# Editing a nanobody against a Sel1 repeat protein

The target is a Sel1 repeat family protein from Stappiaceae, possibly a single domain: MTVLQFDGVIHRHVKQNACEVESLLRRGLDAASGKAGACDLIEAHKWFNLAAMRGSTQAVRYRREVSQEMSNTEIAEAQRAARDWLSVH

The binder starts as this nanobody: EVQLVESGGGLVQPGGSLTLSCAASGSTSGIQMMAWYRQAPGKKRELVAGIFKRGFILYMDSVKGRFTISRDNAKNSVYLQMNSLRAEDTAVYYCAAHLKDGRIRYRYWGQGTLVTVSS

Predicted starting complex, target first:
């Protein structure tokens, strides 16, 4: 009985997280691909990291792949940007 | 200063295949990503596929599984293998090189090669 009462709430939370993960992944791909005219791997890494923190295995793979194209200084900058974003959102 | 020369465009029937080539010359050491863009009449130019220096690859959703980007570092060349072509793929295809010089980012374009998919 209790499981049935919370089934809709659990399902709704899963759908909301998936939508948020998809939005973060799209932002990362747009940044990496230079949709605004220039590739920005620091911004892409930030968005992939945020999606990975929400459980996206695809974002973990994108983060790893994009990191291979970045310097350690750039990765540190991207990690700081993700922390800064979380502190406000 | 990078020069990009595309080749391989042409007329092909739906379901057919075509390979585009792009050779880069000049100051190529700063290239971060080589990419293919396309522009259909009345549409904005859009990224089709990109390949980064260390092998990270991106595709637009509508071509994933049908198109394959690859490169030959010895020839400073990138290729776009286009399979299962559709009328919607008709466009001028442009090779692009994205470069980074310090904090400044540049993009160089080729002249474009026309791909027409028609019965």
């Amino acid at each position: 009985m209790t499981v049935l009462q919370f089934d809709g709430v659990i399902h709704r939370h899963v759908k909301q997280n998936a939508c948020e993960v998809e939005s973060l992944l799209r932002r990362g791909l747009d940044a990496a691909s230079g949709k605004a005219g220039a590739c920005d791997l620091i911004e892409a890494h930030k968005w992939f990291n945020l999606a990975a923190m929400r459980g996206s295995t695809q974002a973990v793979r994108y983060r790893r792949e994009v990191s291979q194209e970045m310097s350690n200084t750039e990765i540190a900058e991207a990690q700081r940007a993700a922390r800064d974003w979380l502190s406000v959102h | 200063e990078v020069q990009l020369v595309e080749s391989g465009g042409g007329l092909v029937q739906p379901g057919g295949s075509l390979t585009l080539s792009c050779a880069a010359s000049g100051s190529t050491s700063g290239i971060q990503m080589m990419a293919w863009y396309r522009q259909a009449p009345g549409k904005k130019r859009e990224l089709v596929a990109g390949i980064f220096k260390r092998g990270f690859i991106l595709y637009m959703d509508s071509v994933k599984g049908r198109f394959t980007i690859s490169r030959d570092n010895a020839k400073n060349s990138v290729y776009l293998q286009m399979n299962s072509l559709r009328a919607e793929d008709t466009a001028v295809y442009y090779c692009a090189a994205h470069l980074k010089d310090g904090r400044i980012r540049y993009r160089y374009w080729g002249q474009g090669t026309l791909v027409t998919v028609s019965s």

The site combines helical surface, including the target's acidic E69 and E74, with a loop around its C39. The nanobody's CDR2 loop lies against the helices, while CDR1 and CDR3 meet the target loop. Numbering runs sequentially along each chain, not by an antibody scheme.

All structures and binding effects here are computed, not measured. Each variant is built on, and compared with, the best design so far, called the template.

## F to L at position 52, R to K at 54, L to I at 58, K to R at 100

In the binder, F52 touches target C39, L41 and E69, R54 meets Q68 and E69, L58 rests on A32 and S33, and K100 pairs with E74. The variant ranks far worse. Binder positions 52 and 33 both lose target C39, which may loosen the interface, though no single edit can be blamed.

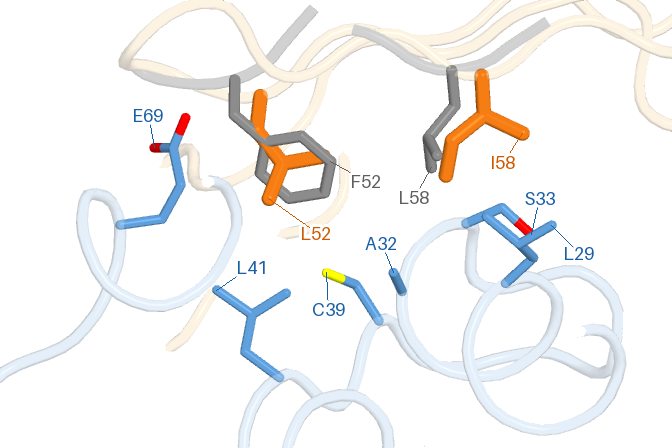
F to L at 52 and L to I at 58 (old gray, new orange) near target A32, C39 and L41 (blue). Dashes in these pictures mark polar contacts in a single prediction; a bond that most other predictions lack is treated as absent in the text.

## H to Y at position 98

H98 in CDR3 lies against target C39. The edit is computed to be unfavorable. Tyrosine adds hydrogen bonds to the backbone of target S33 and G34, while binder R105 loses target A38. Fitting the larger ring may cost more than those bonds return.

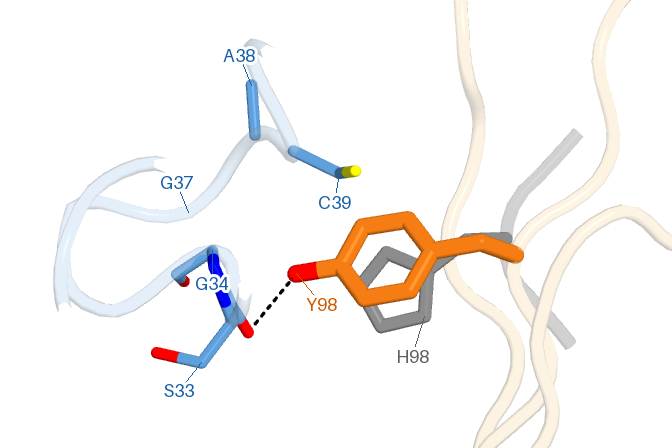
H to Y at 98 beside target S33, G34, A38 and C39.

## K to S at position 53, R to K at 54

Both binder residues use their backbones to hydrogen-bond target E69. The ranking is essentially unchanged, so the template stays. Both replacements still bond to E69, which may explain the tolerance.

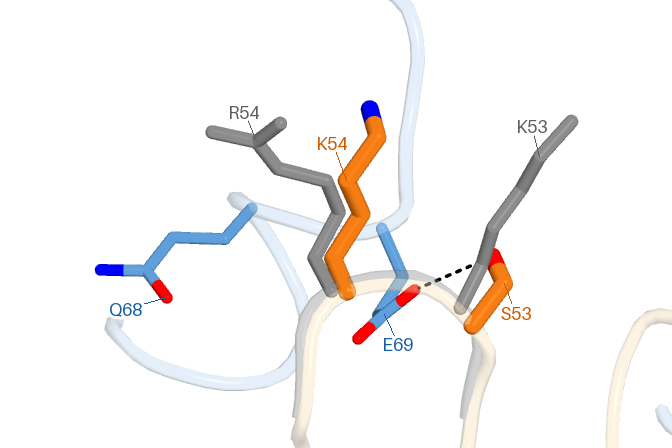
K to S at 53 and R to K at 54 with target Q68 and E69.

## S to F at position 29, Q to R at 32, F to L at 52, L to F at 58

Binder S29 has no lasting contact, and Q32 only grazes target C39 and L41. Binder F52 covers target C39, L41 and E69, and L58 covers A32 and S33. The combination is predicted to strengthen binding and becomes the template.

The new R32 lies on target L41, bonds to the E69 backbone and forms a salt bridge with E74. Binder F58 extends to target L29, L52 gives up C39, and F29 stays uninvolved. Charge pairing and wider nonpolar contact are plausible gains, but their effects are not separated.

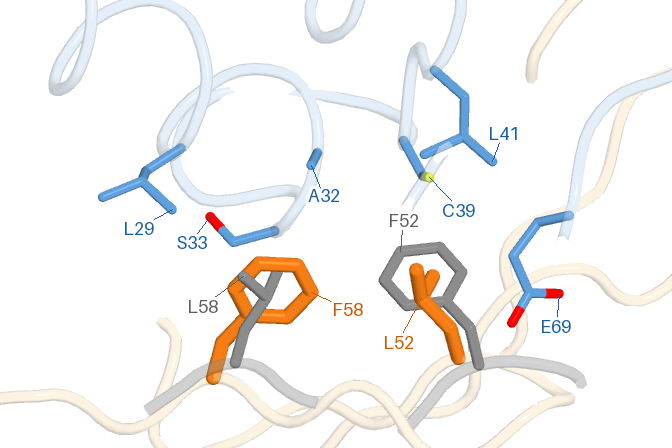
F to L at 52 and L to F at 58 among target L29, A32, L41 and E69.

## K to P at position 53

The backbone of binder K53 bonds to target E69. Proline is predicted to be very harmful. It hardly reaches E69, probably because it has no amide hydrogen to donate and restricts the loop's shape. Serine, tolerated earlier, has neither limitation.

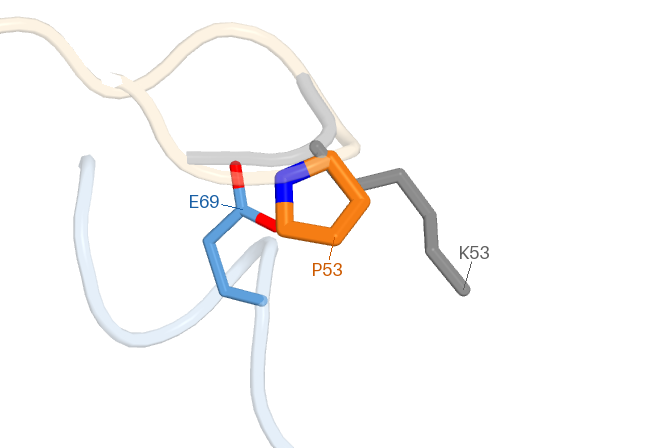
K to P at 53 next to target E69.

## R to Q at position 32, L to R at 52, F to Y at 56, R to K at 105

Binder R32 and R105 pair with target E74 and D40, L52 touches L41 and E69, and F56 rests on Y62, E65 and V66. This variant is far inferior by the score and has no reliable predicted placement. Losing a salt bridge and putting charge beside nonpolar target L41 are both possible causes.

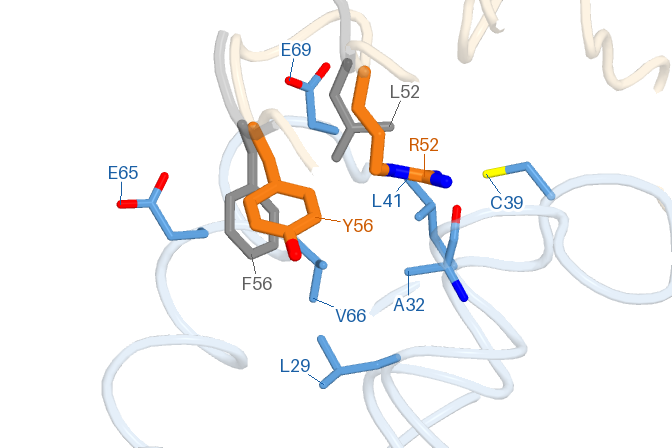
F to Y at 56 and L to R at 52, overlaid on the template's pose near target L41, V66 and E69.

## R to E at position 54, F to Y at 56, F to S at 58, R to Y at 107

Binder R54 and F56 follow the target helix from Y62 to E69, F58 covers L29, A32 and S33, and R107 meets G37 and A38. Predicted binding weakens sharply, and the model cannot place the binder with confidence. Glutamate may be repelled by the acidic helix, and serine offers little nonpolar surface.

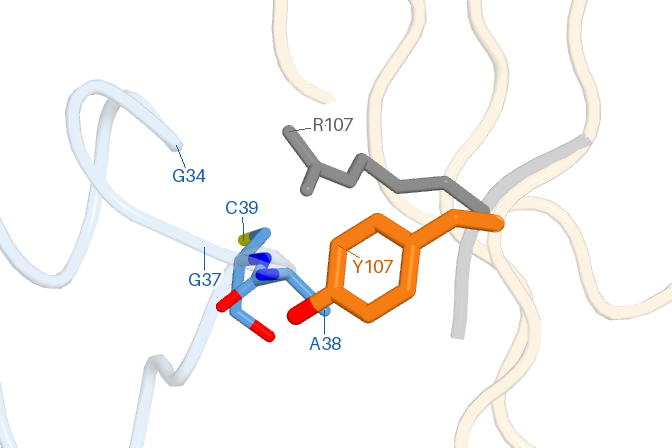
R to Y at 107, overlaid on the template's pose beside target G37 and A38.

## R to E at position 32, Y to H at 106

Binder R32 engages target L41, E69 and E74, whereas Y106 just brushes A38. The pair is computed to be strongly unfavorable, leaving the binding geometry uncertain. Charge reversal facing target E74 is the likelier cause, although it is not tested alone.

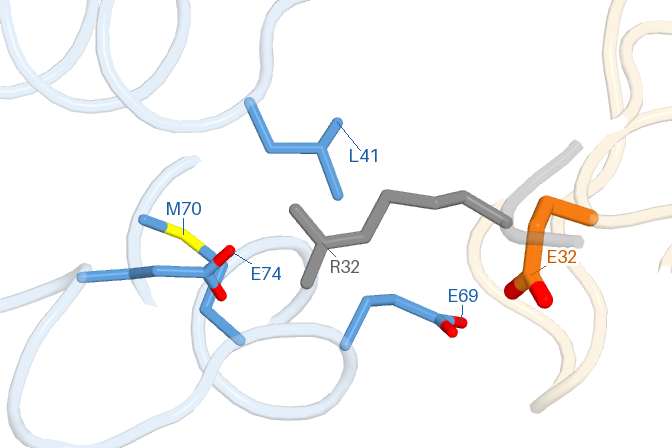
R to E at 32 with target L41, E69, M70 and E74.

## R to E at position 105, R to K at 107

In CDR3, R105 forms a salt bridge with target D40, and R107 lies along G37 and A38. The result ranks far worse. Binder E105 bonds to the target's C39 backbone, K107 scarcely reaches G37, and framework contacts with target G34 and K35 vanish. Repulsion from D40 may shift the binder along this loop.

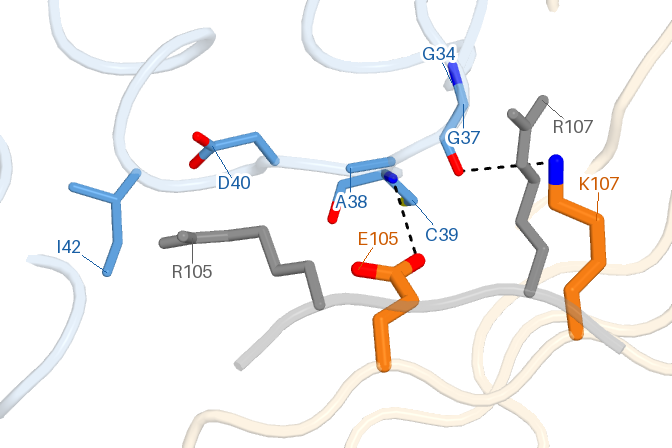
R to E at 105 and R to K at 107 near target G37, C39 and D40.

## L to I at position 52

Binder L52 sits against target L41 and E69. Isoleucine is predicted to weaken binding greatly, and no dependable pose emerges. The two side chains are isomers, so shape is the likely issue: branching next to the backbone may not fit here.

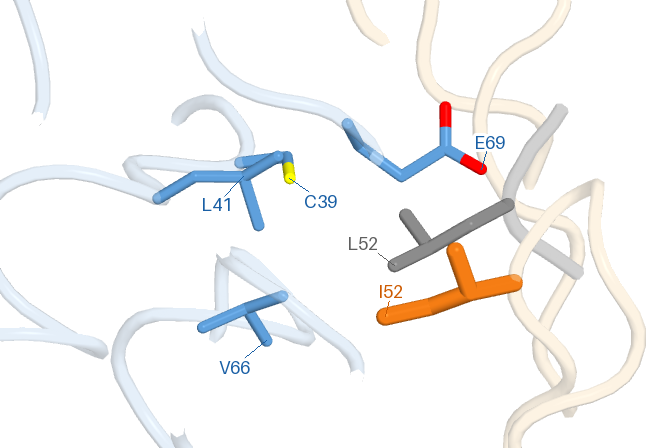
L to I at 52 among target C39, L41, V66 and E69.

## F to M at position 56, R to N at 105

Binder F56 contacts target Y62, E65 and V66, while R105 pairs with D40. The variant is superior by the score, and both edits carry forward.

Methionine keeps the same three partners, perhaps following the helix more easily than a rigid ring. Asparagine touches target C39 and hydrogen-bonds D40, so that salt bridge appears dispensable. Either edit could supply the gain.

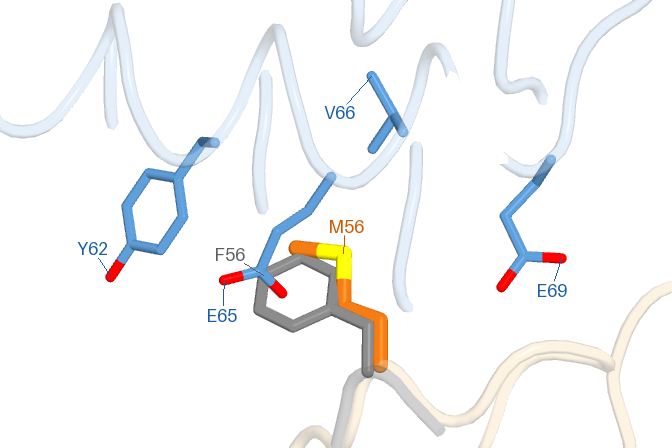
F to M at 56 against target Y62, E65, V66 and E69.

## M to L at position 33

M33 in CDR1 touches target S33 and C39. This edit is predicted to be helpful and joins the template. Leucine retains both partners. Elsewhere, binder R107 trades contact with target A38 for a bond to the G37 backbone, and N105 eases away from C39 and D40. The less flexible leucine may fit more snugly, but the contacts do not settle it.

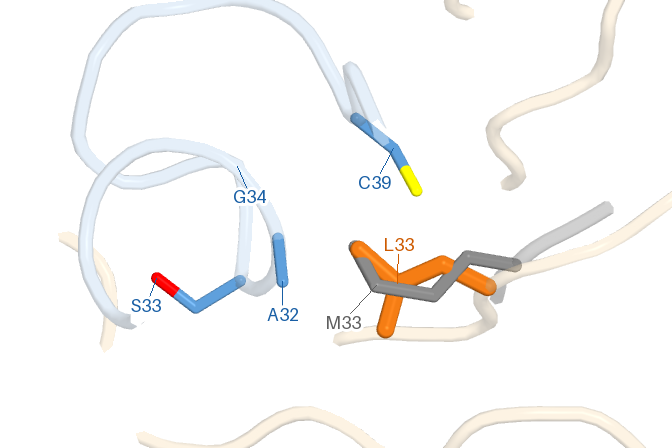
M to L at 33 beside target S33 and C39.

## G to H at position 55

Binder G55 makes only glancing contact with target E69. Histidine is predicted to be harmless but brings no gain, and is not kept. It is equally peripheral, suggesting that the added side chain finds little to engage.

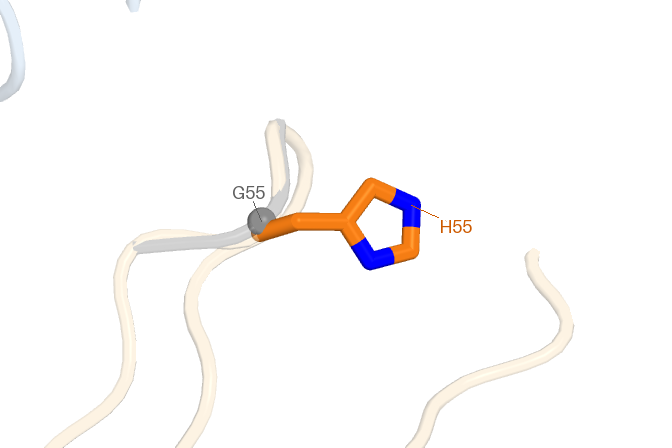
G to H at 55, with no target residue near enough to draw.

## R to Y at position 54, H to M at 98

Binder R54 bonds to target Q68 and E69, while H98 touches A38 and bonds to the C39 backbone. Together the edits rank worse. Tyrosine keeps E69 but loses Q68, and methionine touches G34 and C39 without the hydrogen bond. Binder Y37 also loses its bond to target G34, so weaker polar anchoring is a plausible reason.

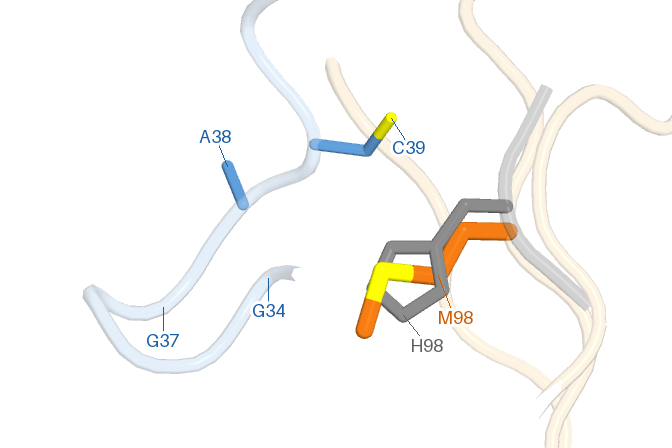
H to M at 98 near target G34, A38 and C39.

## R to K at position 54

Binder R54, bonded to target Q68 and E69, now changes alone. The edit is computed to be neutral, and the template keeps arginine. Lysine loses Q68 but preserves the backbone bond to E69, suggesting that the Q68 contact matters little.

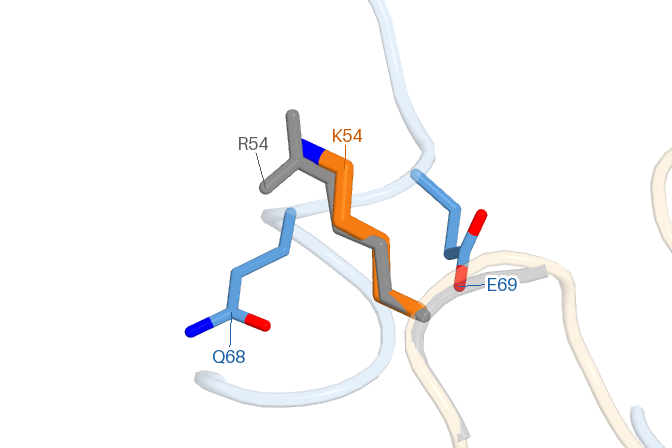
R to K at 54 alongside target Q68 and E69.

## R to V at position 54, F to L at 58

Binder R54 meets target Q68 and E69, and F58 spans L29, A32 and S33. By the score, this variant is much inferior. Valine keeps both neighbors, but binder L58 loses target A32, L52 loses E69, and M56 loses V66. The smaller side chains may unsettle packing across CDR2.

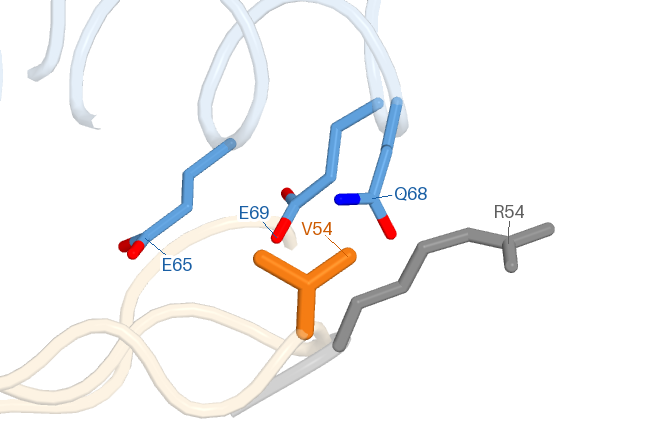
R to V at 54 with target E65, Q68 and E69.

## L to N at position 33, K to Y at 53, R to L at 103, N to W at 105

Binder L33 touches target S33 and C39, K53 bonds to E69, R103 pairs with E77, and N105 skims A38 through D40. The set is predicted to be severely harmful and yields no trustworthy placement. Lost nonpolar packing, a lost salt bridge or added bulk could each contribute.

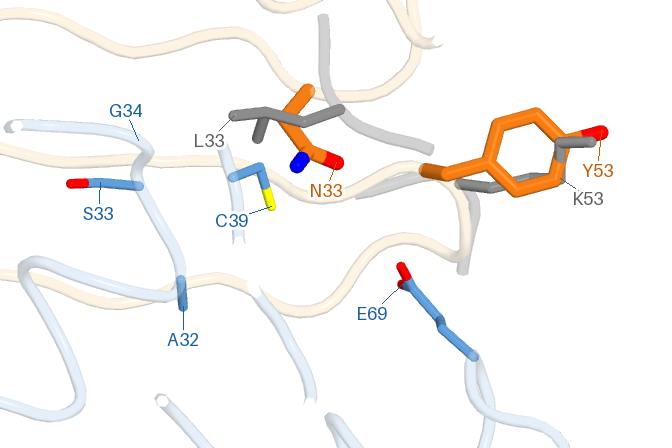
L to N at 33 and K to Y at 53 near target S33, C39 and E69.

## The final design

The best design is the template made by M to L at position 33, and it ranks far better than the start. It carries F29, R32, L33, L52, M56, F58 and N105, and its interface is confidently predicted.

Its sequence: EVQLVESGGGLVQPGGSLTLSCAASGSTFGIRLMAWYRQAPGKKRELVAGILKRGMIFYMDSVKGRFTISRDNAKNSVYLQMNSLRAEDTAVYYCAAHLKDGRINYRYWGQGTLVTVSS

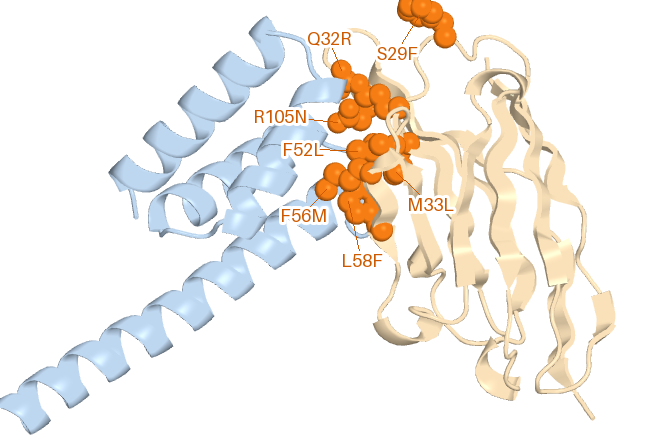
The final complex, with the target pale blue, the binder pale orange and side chains that differ from the start as orange spheres.

## What this target wants

The predictions favor positive charge facing the target's acidic helix: binder R32 and K100 pair with target E74, and R103 with E77. They also favor a CDR2 backbone that bonds to target E69 at positions 53 and 54, where serine and lysine, respectively, are tolerated.

The preferred nonpolar contacts place binder L33 on target S33 and C39, L52 on L41, M56 on Y62 and V66, and F58 on L29 and A32. Of these, only L33 shows its benefit as a lone edit. Along the target loop, the modelled hold is polar, with binder Y37, H98 and R107 bonding to the backbones of G34, C39 and G37.

The predictions disfavor isoleucine at binder position 52, proline at 53 and tyrosine at 98. Less certainly, because these edits come in combinations, they also argue against acidic residues at 32, 54 and 105 and against shrinking F58.